Biochemist: The target is a bacterial DUF985 domain-containing protein.

Target sequence: MKEDRARSQDRKAKEIHPDTKAIIEHYQFQRLPVESTLYVSTYRSGVKTLEGGPLSTAMIGLYSDSPESLSLFHRLTADEVWHFYGGDPLKLVLLYPDGSSEDITMGNDFVKGQLVQFVVPAGVWQAGYMVPGGRYSLFGCTMAPGFTGSCFEAGTTDELLKKYPQRSEEIIRLSVRGIREKMPDGFSG

Starting binder: SIDIQSLSYDEFSDLVDEVDDSIFDEMEDAIENASPDTFDIMIDQYLFIQKAESYGGADFYEDDELDILKDLKKELLAAFARVVQ

Computed backbone of the complex, before any changes:
């Protein structure tokens, strides 16, 4: 009885909604290193900055519960514009340099104050996930200057708990533990 | 340390059996003696409770034990805040 219940629970947790499966197959998403987000790079400017990176980049991302896709806490050295494209609402958790925090809900329900576009400023810690109970959240991120591996910093649980204890539950769930990870050398998105 | 969030049901069930009833006293001790050096242990304790609750809880703990774990989870969160500020 206990073993049968365990297998049933594990199978249910791994089932993928047909709409989620279809959109994953359409975009052929891959996993973003460190963040774990399903994404596809859609634009990388051939025009370069003085530092040698792309003038701008764009990507499409997907959040879902099955397969699990979310963004672990990280910060970027440049502003990132979020674009909500469709599906079910997503939540961004923001941790500001002054120690304050904020939740942003992105989606199409304007009456509920959901946003279709939002700028995460450089230096702000961000994590994101689909609001529970949905199928998937489809979004895009654009950056200018564009994304490079060097602009990315992973937030570790210990570091973030020390400054943002008011968000300890999200931090424990949505941060990397132990040694700080960085993007692989040469990763361009 | 163990990545509790990645454990399967059977692996977590084995962990529950391994830690036995000592986990309640260990959590109370960790909360009382909380410091930045003990955050890793306290995080594991929080994730342990959350994992148990994700399976309905009743598979592993009696109702009165579940109530204690729920209170300990709140106390762990409060302990993080107390130690930092």
């Amino acid at each position: 009885m206990k073993e049968d219940r365990a297998r049933s629970q594990d199978r249910k947790a791994k089932e993928i909604h047909p709409d989620t499966k279809a959109i994953i197959e359409h975009y052929q998403f891959q996993r973003l290193p460190v963040e774990s987000t399903l994404y596809v790079s859609t634009y990388r400017s051939g025009v370069k900055t003085l530092e040698g990176g792309p003038l701008s980049t764009a990507m499409i991302g997907l959040y879902s519960d099955s397969p699990e896709s979310l963004s672990l806490f990280h910060r970027l050295t440049a502003d990132e514009v979020w674009h909500f494209y469709g599906g079910d609402p997503l939540k961004l958790v923001l941790l500001y340099p002054d120690g304050s925090s904020e939740d942003i809900t992105m989606g199409n329900d304007f009456v509920k104050g959901q946003l279709v576009q939002f700028v995460v400023p450089a230096g702000v810690w961000q994590a994101g996930y689909m609001v529970p109970g949905g199928r998937y959240s489809l979004f895009g991120c654009t950056m200018a200057p564009g994304f490079t591996g060097s602009c990315f910093e992973a937030g570790t649980t210990d570091e973030l708990l020390k400054k943002y204890p008011q968000r300890s539950e999200e931090i424990i769930r949505l941060s990397v533990r132990g040694i700080r990870e960085k993007m692989p050398d040469g990763f361009s998105g | 340390s163990i990545d509790i969030q990645s454990l399967s049901y059977d692996e977590f069930s084995d962990l529950v059996d391994e830690v036995d009833d000592s986990i309640f006293d260990e959590m109370e001790d960790a909360i009382e003696n909380a410091s930045p050096d003990t955050f890793d242990i306290m995080i594991d304790q929080y994730l342990f409770i959350q994992k148990a609750e994700s399976y309905g809880g009743a598979d592993f703990y009696e109702d009165d034990e579940l109530d204690i774990l729920k209170d300990l989870k709140k106390e762990l969160l409060a302990a993080f805040a107390r130690v930092v500020q």

The structures and binding effects are all predicted rather than measured, so they may be mistaken.

What does Ile43Leu + Tyr55Glu do to the binder?

Structural biologist: It is predicted to weaken binding. Ile43, on binder helix 3, nestles among target Thr157, Leu161, Ile172 and Arg177, while binder Tyr55 only grazes target Gln9 and Asp10. The mutant has no reliable placement. Leucine's different branching may fit poorly, but either edit could be responsible. The starting design remains the parent, on which further edits are made.

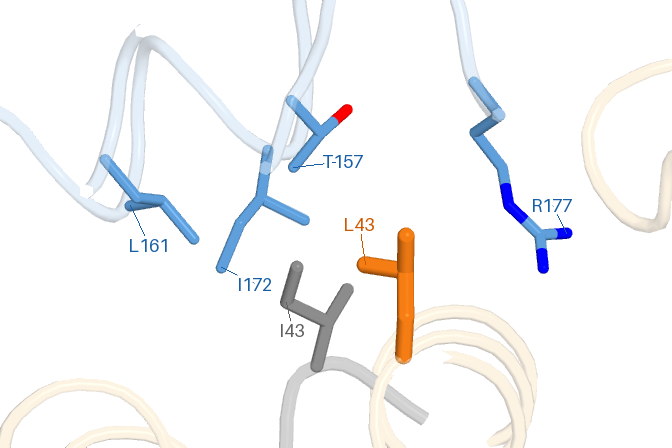
Binder edit Ile43Leu, with the old side chain gray, the new one orange, and target Thr157, Leu161, Ile172 and Arg177 blue. Throughout, dashed lines are the polar contacts of just the one model drawn; a bond that most other predictions lack is treated as absent in the text.

Biochemist: How about Asp20Gly + Ala81Leu?

Structural biologist: That mutant comes out ahead in the prediction and becomes the parent. On binder helix 4, Ala81 hardly reaches target Pro165, whereas leucine rests against its nonpolar ring. The binder shifts, bringing its Val84 onto target Leu161 and easing its Leu47 off target Ile172. Binder loop position 20 makes no lasting contact either way, so leucine is the likelier contributor, though the edits aren't separated.

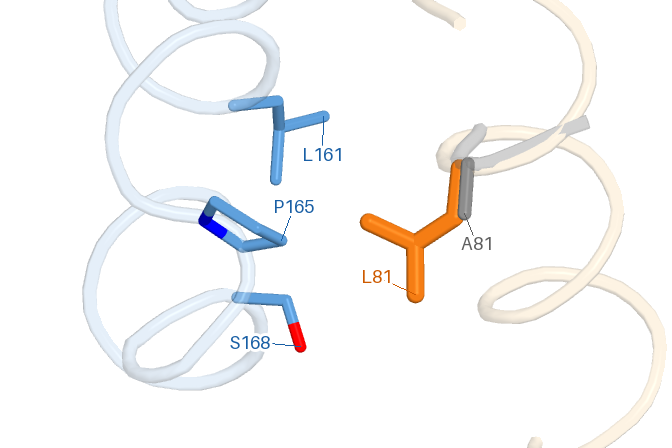
Ala81Leu near target Leu161, Pro165 and Ser168, with the old binder laid onto the new pose.

Biochemist: And Asp40Asn + Glu65Arg?

Structural biologist: The pair is predicted to diminish binding. Asp40 on binder helix 3 holds target Arg177 through a salt bridge and a backbone hydrogen bond. Neutral asparagine merely brushes that arginine and neighboring Gly178, a loss that may outweigh the contact binder Phe39 gains with target Thr157. Binder position 65, on helix 4, stays outside the interface.

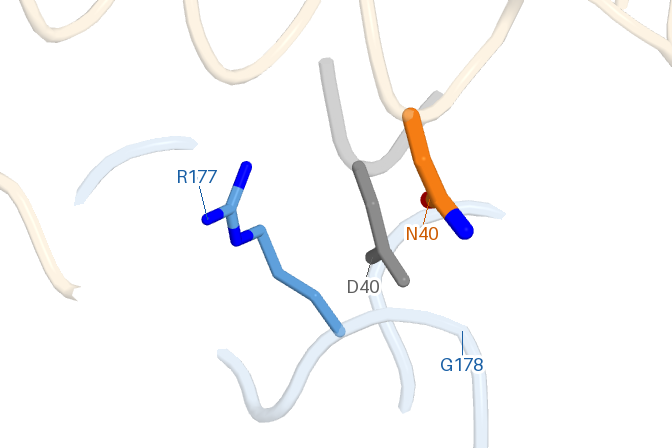
Asp40Asn beside target Arg177 and Gly178.

Biochemist: What happens with Val16Ile + Val84Ala?

Structural biologist: It falls far behind the parent in the prediction. Val84, near the end of binder helix 4, lies against target Asp158, Leu161 and Lys162, and alanine may be too small to cover them. Val16 on binder helix 1 has no stable target contact, but changing it could affect the fold. The mutant's position is too uncertain to tell.

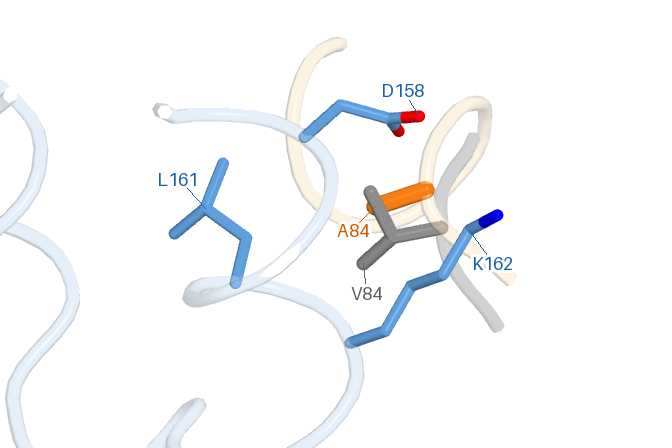
Val84Ala with target Asp158, Leu161 and Lys162.

Biochemist: How does Asp10Gln + Phe39Tyr fare?

Structural biologist: It is predicted to weaken binding greatly, and the contacts don't explain why. Position 39 on binder helix 3 meets target Asp158 with or without the added hydroxyl, and position 10 on binder helix 1 has no consistent partner in either form.

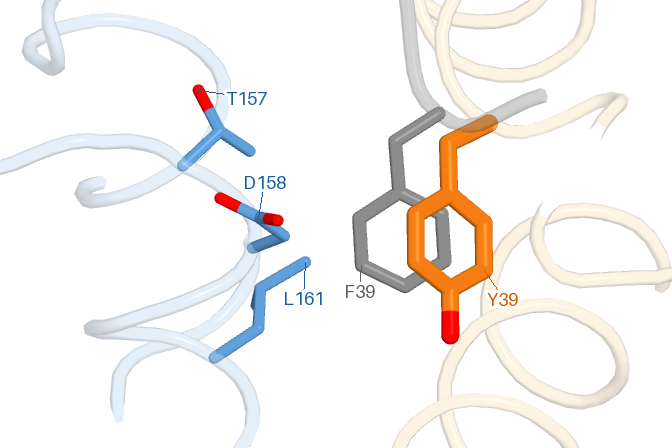
Phe39Tyr near target Thr157, Asp158 and Leu161.

Biochemist: What about Leu47Phe + Phe60Asp?

Structural biologist: This one comes out far behind in the prediction, without a dependable binding arrangement. Leu47 on binder helix 3 skims target Arg173 and Arg177, where a rigid ring might be awkward. Binder Phe60 sits in a loop without steady target contact, so putting a charge there might instead disturb the binder's own packing.

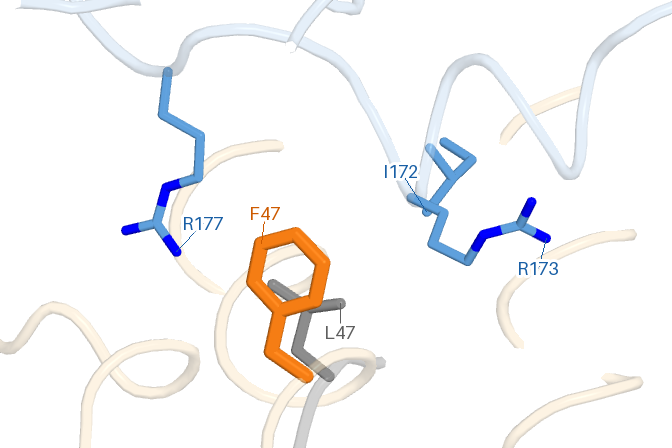
Leu47Phe beside target Ile172, Arg173 and Arg177.

Biochemist: And Phe60Asp + Leu77Phe?

Structural biologist: Binding is predicted to diminish sharply. Leu77 on binder helix 4 sits against target Ser168, and phenylalanine could crowd it, but the mutant cannot be placed with confidence. Since this mutant and the previous one share Phe60Asp, that edit might account for both.

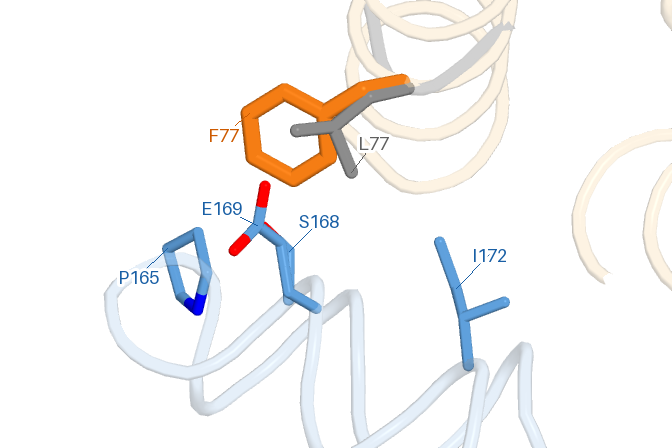
Leu77Phe laid onto the parent's pose, with target Pro165, Ser168, Glu169 and Ile172.

Biochemist: Where does Leu47Glu + Val84Tyr land?

Structural biologist: Far behind in the prediction, with no well-defined complex. Glutamate at binder position 47 might seem suited to target Arg173 and Arg177, but it gives up a nonpolar side chain. Tyrosine may also be too bulky for valine's spot against target Asp158, Leu161 and Lys162.

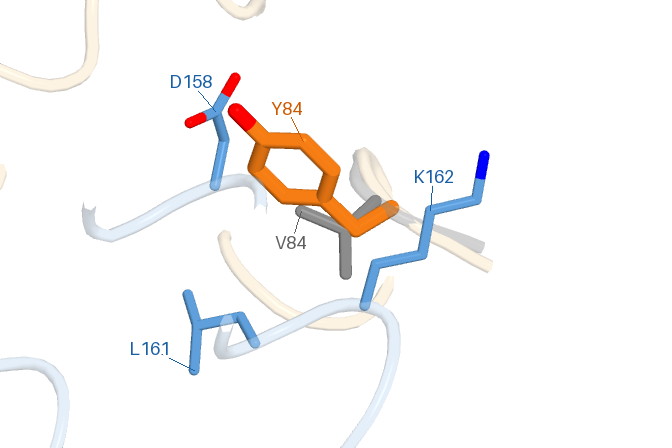
Val84Tyr laid onto the parent's pose, with target Asp158, Leu161 and Lys162.

Biochemist: What does Ile43Phe + Asp59His do?

Structural biologist: It is predicted to weaken binding severely. In the parent, Ile43 fits against target Thr157 and Arg177, while binder loop residue Asp59 has no regular partner. A ring at 43 may wedge the surfaces apart, although the mutant's geometry is too uncertain to show that.

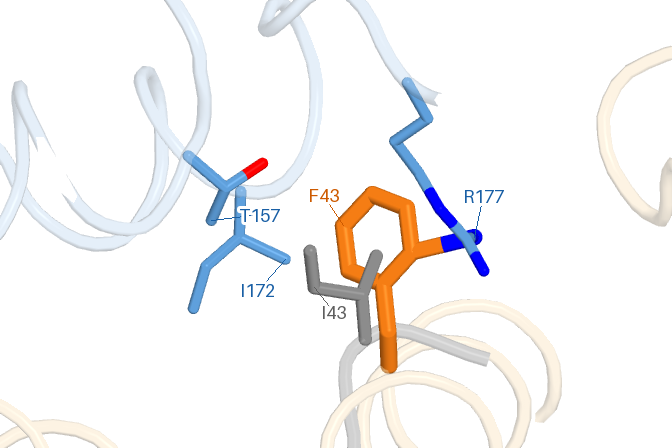
Ile43Phe among target Thr157, Ile172 and Arg177.

Biochemist: How about Asp10Ala + Asp17Glu?

Structural biologist: It comes out about level in the prediction, so the parent stays. Neither aspartate, both on binder helix 1, engages the target steadily. The new alanine just grazes the target's own Asp10, and the glutamate keeps its charge without finding a partner, which fits an unchanged result.

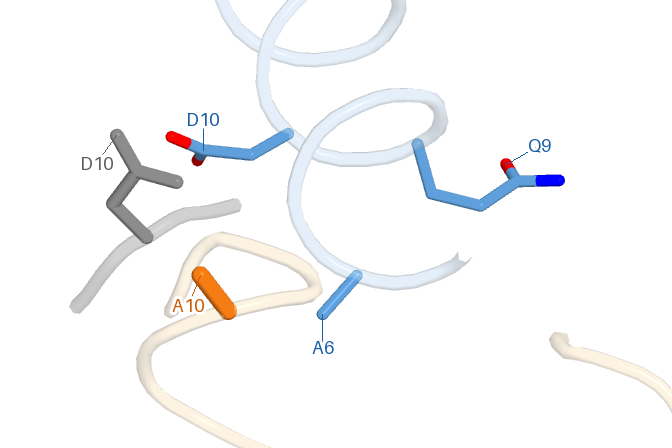
Binder edit Asp10Ala near target Ala6, Gln9 and Asp10.

Biochemist: And Asp44Trp + Phe80Tyr?

Structural biologist: The prediction puts it far behind and leaves its placement unresolved. Tryptophan cannot replace the salt bridge from Asp44, on binder helix 3, to target Arg177. On binder helix 4, tyrosine adds a polar hydroxyl where Phe80 meets the greasy target residues Leu161 and Ile172. Either could be costly.

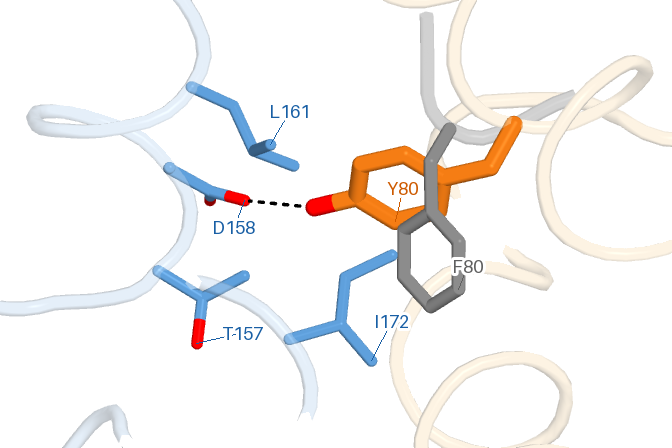
Phe80Tyr with target Thr157, Asp158, Leu161 and Ile172.

Biochemist: What comes of Gln5Ser + Asp44Gly?

Structural biologist: It is predicted to diminish binding. Binder loop position 5 touches the target only lightly either way. Glycine removes the salt bridge to target Arg177, and binder Asp40 loses its bridge too. Binder Phe39 and Gln50 pick up contacts with target Thr157 and Arg173, respectively, but these apparently don't make up for the lost charge pairing.

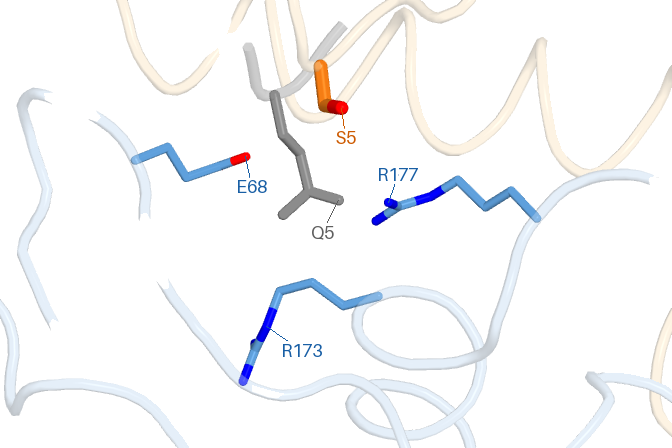
Gln5Ser near target Glu68, Arg173 and Arg177.

Biochemist: What about Gln50Asp?

Structural biologist: It is predicted to strengthen binding and is carried forward in the new parent. Gln50 on binder helix 3 scarcely meets target Arg173, whereas aspartate forms a salt bridge with it. This lone edit earns the credit, probably through that attraction, even though binder Lys73 now brings a positive charge near the same arginine.

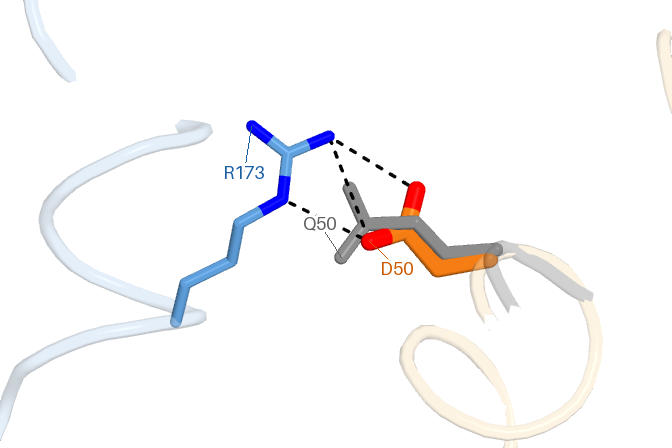
Gln50Asp beside target Arg173, with the old binder laid onto the new pose.

Biochemist: How does Asp40Phe compare?

Structural biologist: It comes out behind in the prediction. In this parent, Asp40 only brushes target Arg177 and Gly178. Phenylalanine lies against the arginine, and binder Phe39 gains target Thr157 and Leu161. Together with the asparagine mutant, this suggests that negative charge is worth more here than extra packing.

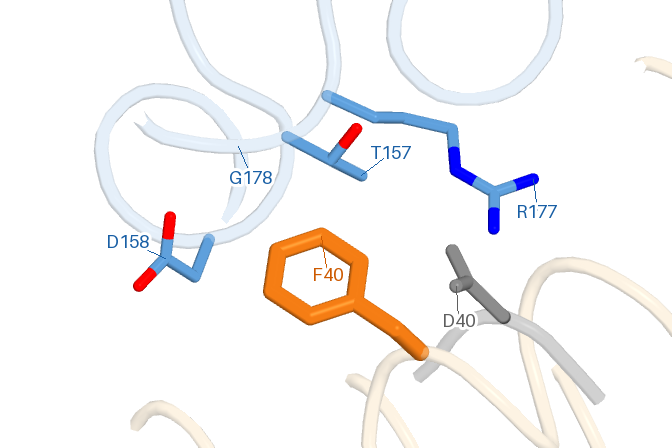
Asp40Phe with target Thr157, Asp158, Arg177 and Gly178.

Biochemist: And Tyr46Glu?

Structural biologist: Binding is predicted to weaken greatly, and no convincing complex emerges. Tyr46 on binder helix 3 hydrogen-bonds to target Glu169 and covers target Ile172. Glutamate lacks both the ring and the donor hydroxyl, and would probably repel Glu169.

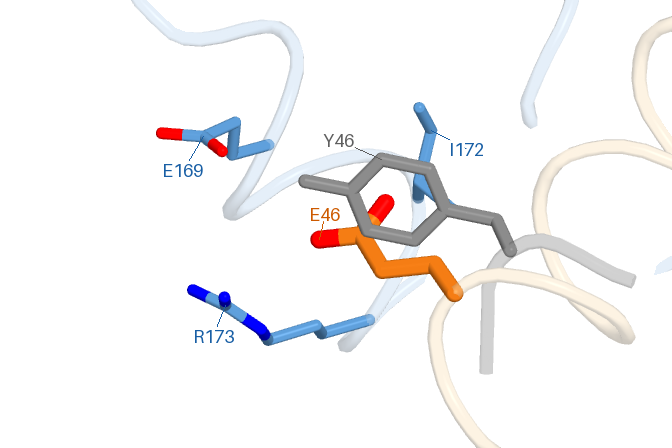
Tyr46Glu laid onto the parent's pose, with target Glu169, Ile172 and Arg173.

Biochemist: What happens with Asp40Tyr + Ile43Tyr?

Structural biologist: It ends up far behind in the prediction. Binder Tyr40 turns a glancing contact into packing against target Arg177 and Gly178, with a hydrogen bond to the glycine's backbone. Binder Tyr43 keeps isoleucine's target partners, Thr157, Ile172 and Arg177, and hydrogen-bonds to the backbone of target Ser175. These richer contacts don't explain the result, though lost charge or crowding might.

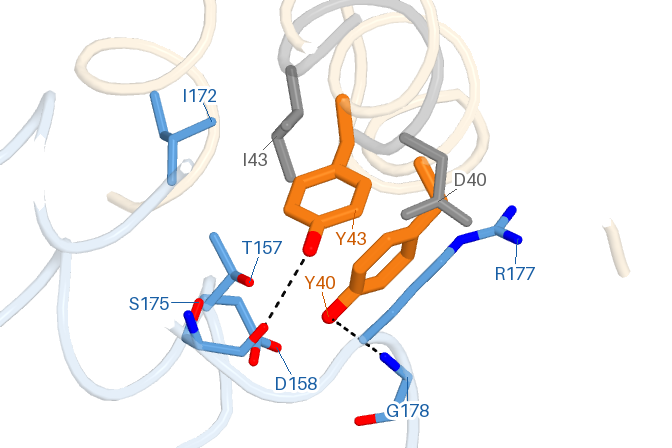
Ile43Tyr and Asp40Tyr with target Thr157, Asp158, Ile172, Ser175, Arg177 and Gly178.

Biochemist: How does Leu77Met + Val84Arg do?

Structural biologist: It is predicted to diminish binding substantially. Methionine keeps leucine's contacts with target Ser168 and Glu169 and adds Ile172. Arginine loses valine's contacts with target Asp158 and Leu161, retaining only the positively charged Lys162. That makes arginine the likelier problem, though the edits aren't tested apart.

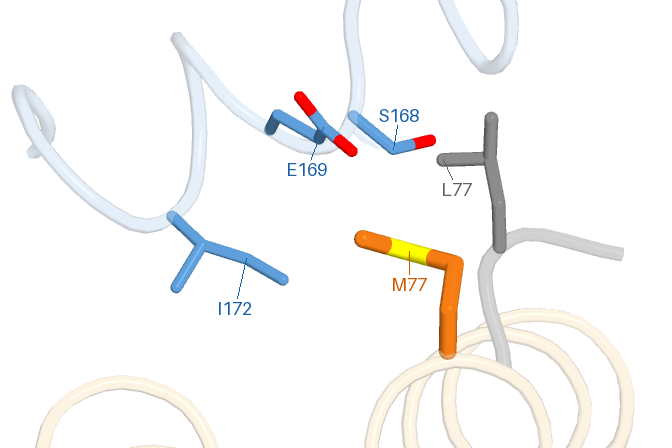
Leu77Met beside target Ser168, Glu169 and Ile172.

Biochemist: What about Asp3Gly + Phe80Ile?

Structural biologist: The pair is predicted to boost binding, and both edits are kept. Binder loop position 3 has no stable contact before or after. Binder Ile80 retains target Ile172 but gives up Leu161. As the binder resettles, its Phe39 takes up that leucine and its Leu81 reaches target Ser168, while its Ile43 and Leu77 leave target Thr157 and Ser168, respectively. A smaller residue at 80 may allow better seating, but glycine could contribute too.

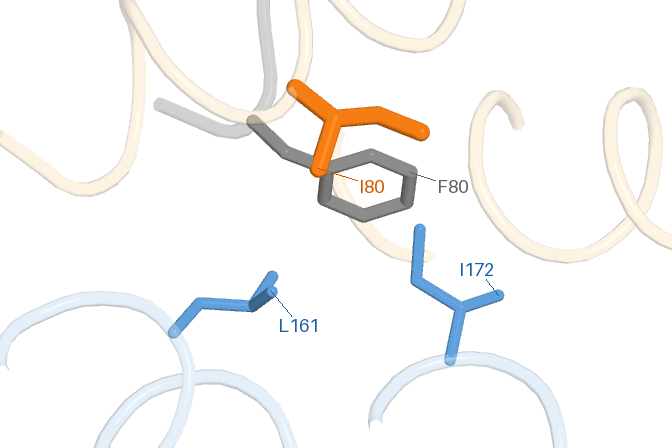
Phe80Ile with target Leu161 and Ile172.

Biochemist: Which design ranks highest overall?

Structural biologist: The one carrying Asp3Gly + Asp20Gly + Gln50Asp + Phe80Ile + Ala81Leu. It comes out far ahead of the start in the prediction, with a confidently modelled interface.

Final binder: SIGIQSLSYDEFSDLVDEVGDSIFDEMEDAIENASPDTFDIMIDQYLFIDKAESYGGADFYEDDELDILKDLKKELLAAILRVVQ

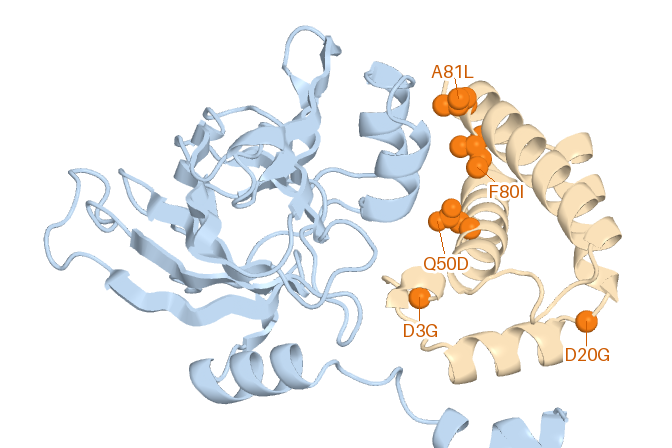
The final complex, with the target pale blue, the binder pale orange and side chains that differ from the start as orange spheres.

Biochemist: So what does this target want from a binder?

Structural biologist: The predictions favor compact nonpolar packing from binder helices 3 and 4, bordered by acids facing the target's arginines. Binder Asp40 and Asp44 pair with target Arg177, and binder Asp50 with target Arg173. Binder Tyr46 supplies a ring for target Ile172 and a hydrogen bond for target Glu169. Single edits make positions 40, 46 and 50 the clearest lessons, while the rest are inferred from paired edits and contacts.

Binder Ile43, Leu47 and Ile80 gather around target Ile172, and binder Phe39 and Val84 cover target Leu161. The binder's Leu77 lies along target Glu169, and its Leu81 reaches target Pro165 and Ser168. At the edge, binder Gln5 hydrogen-bonds to the backbone of target Arg173, and binder Ser13 and Asp17 engage target Arg5, though the value of those contacts is untested.

In the binder, the predictions argue against removing the acids at 40 and 44 or putting one at 46. More tentatively, they disfavor aromatic rings at 43, tyrosine at 39 or 80, aspartate at 60, and shrinking or greatly enlarging Val84. They favor matching shape and charge over simply adding contacts.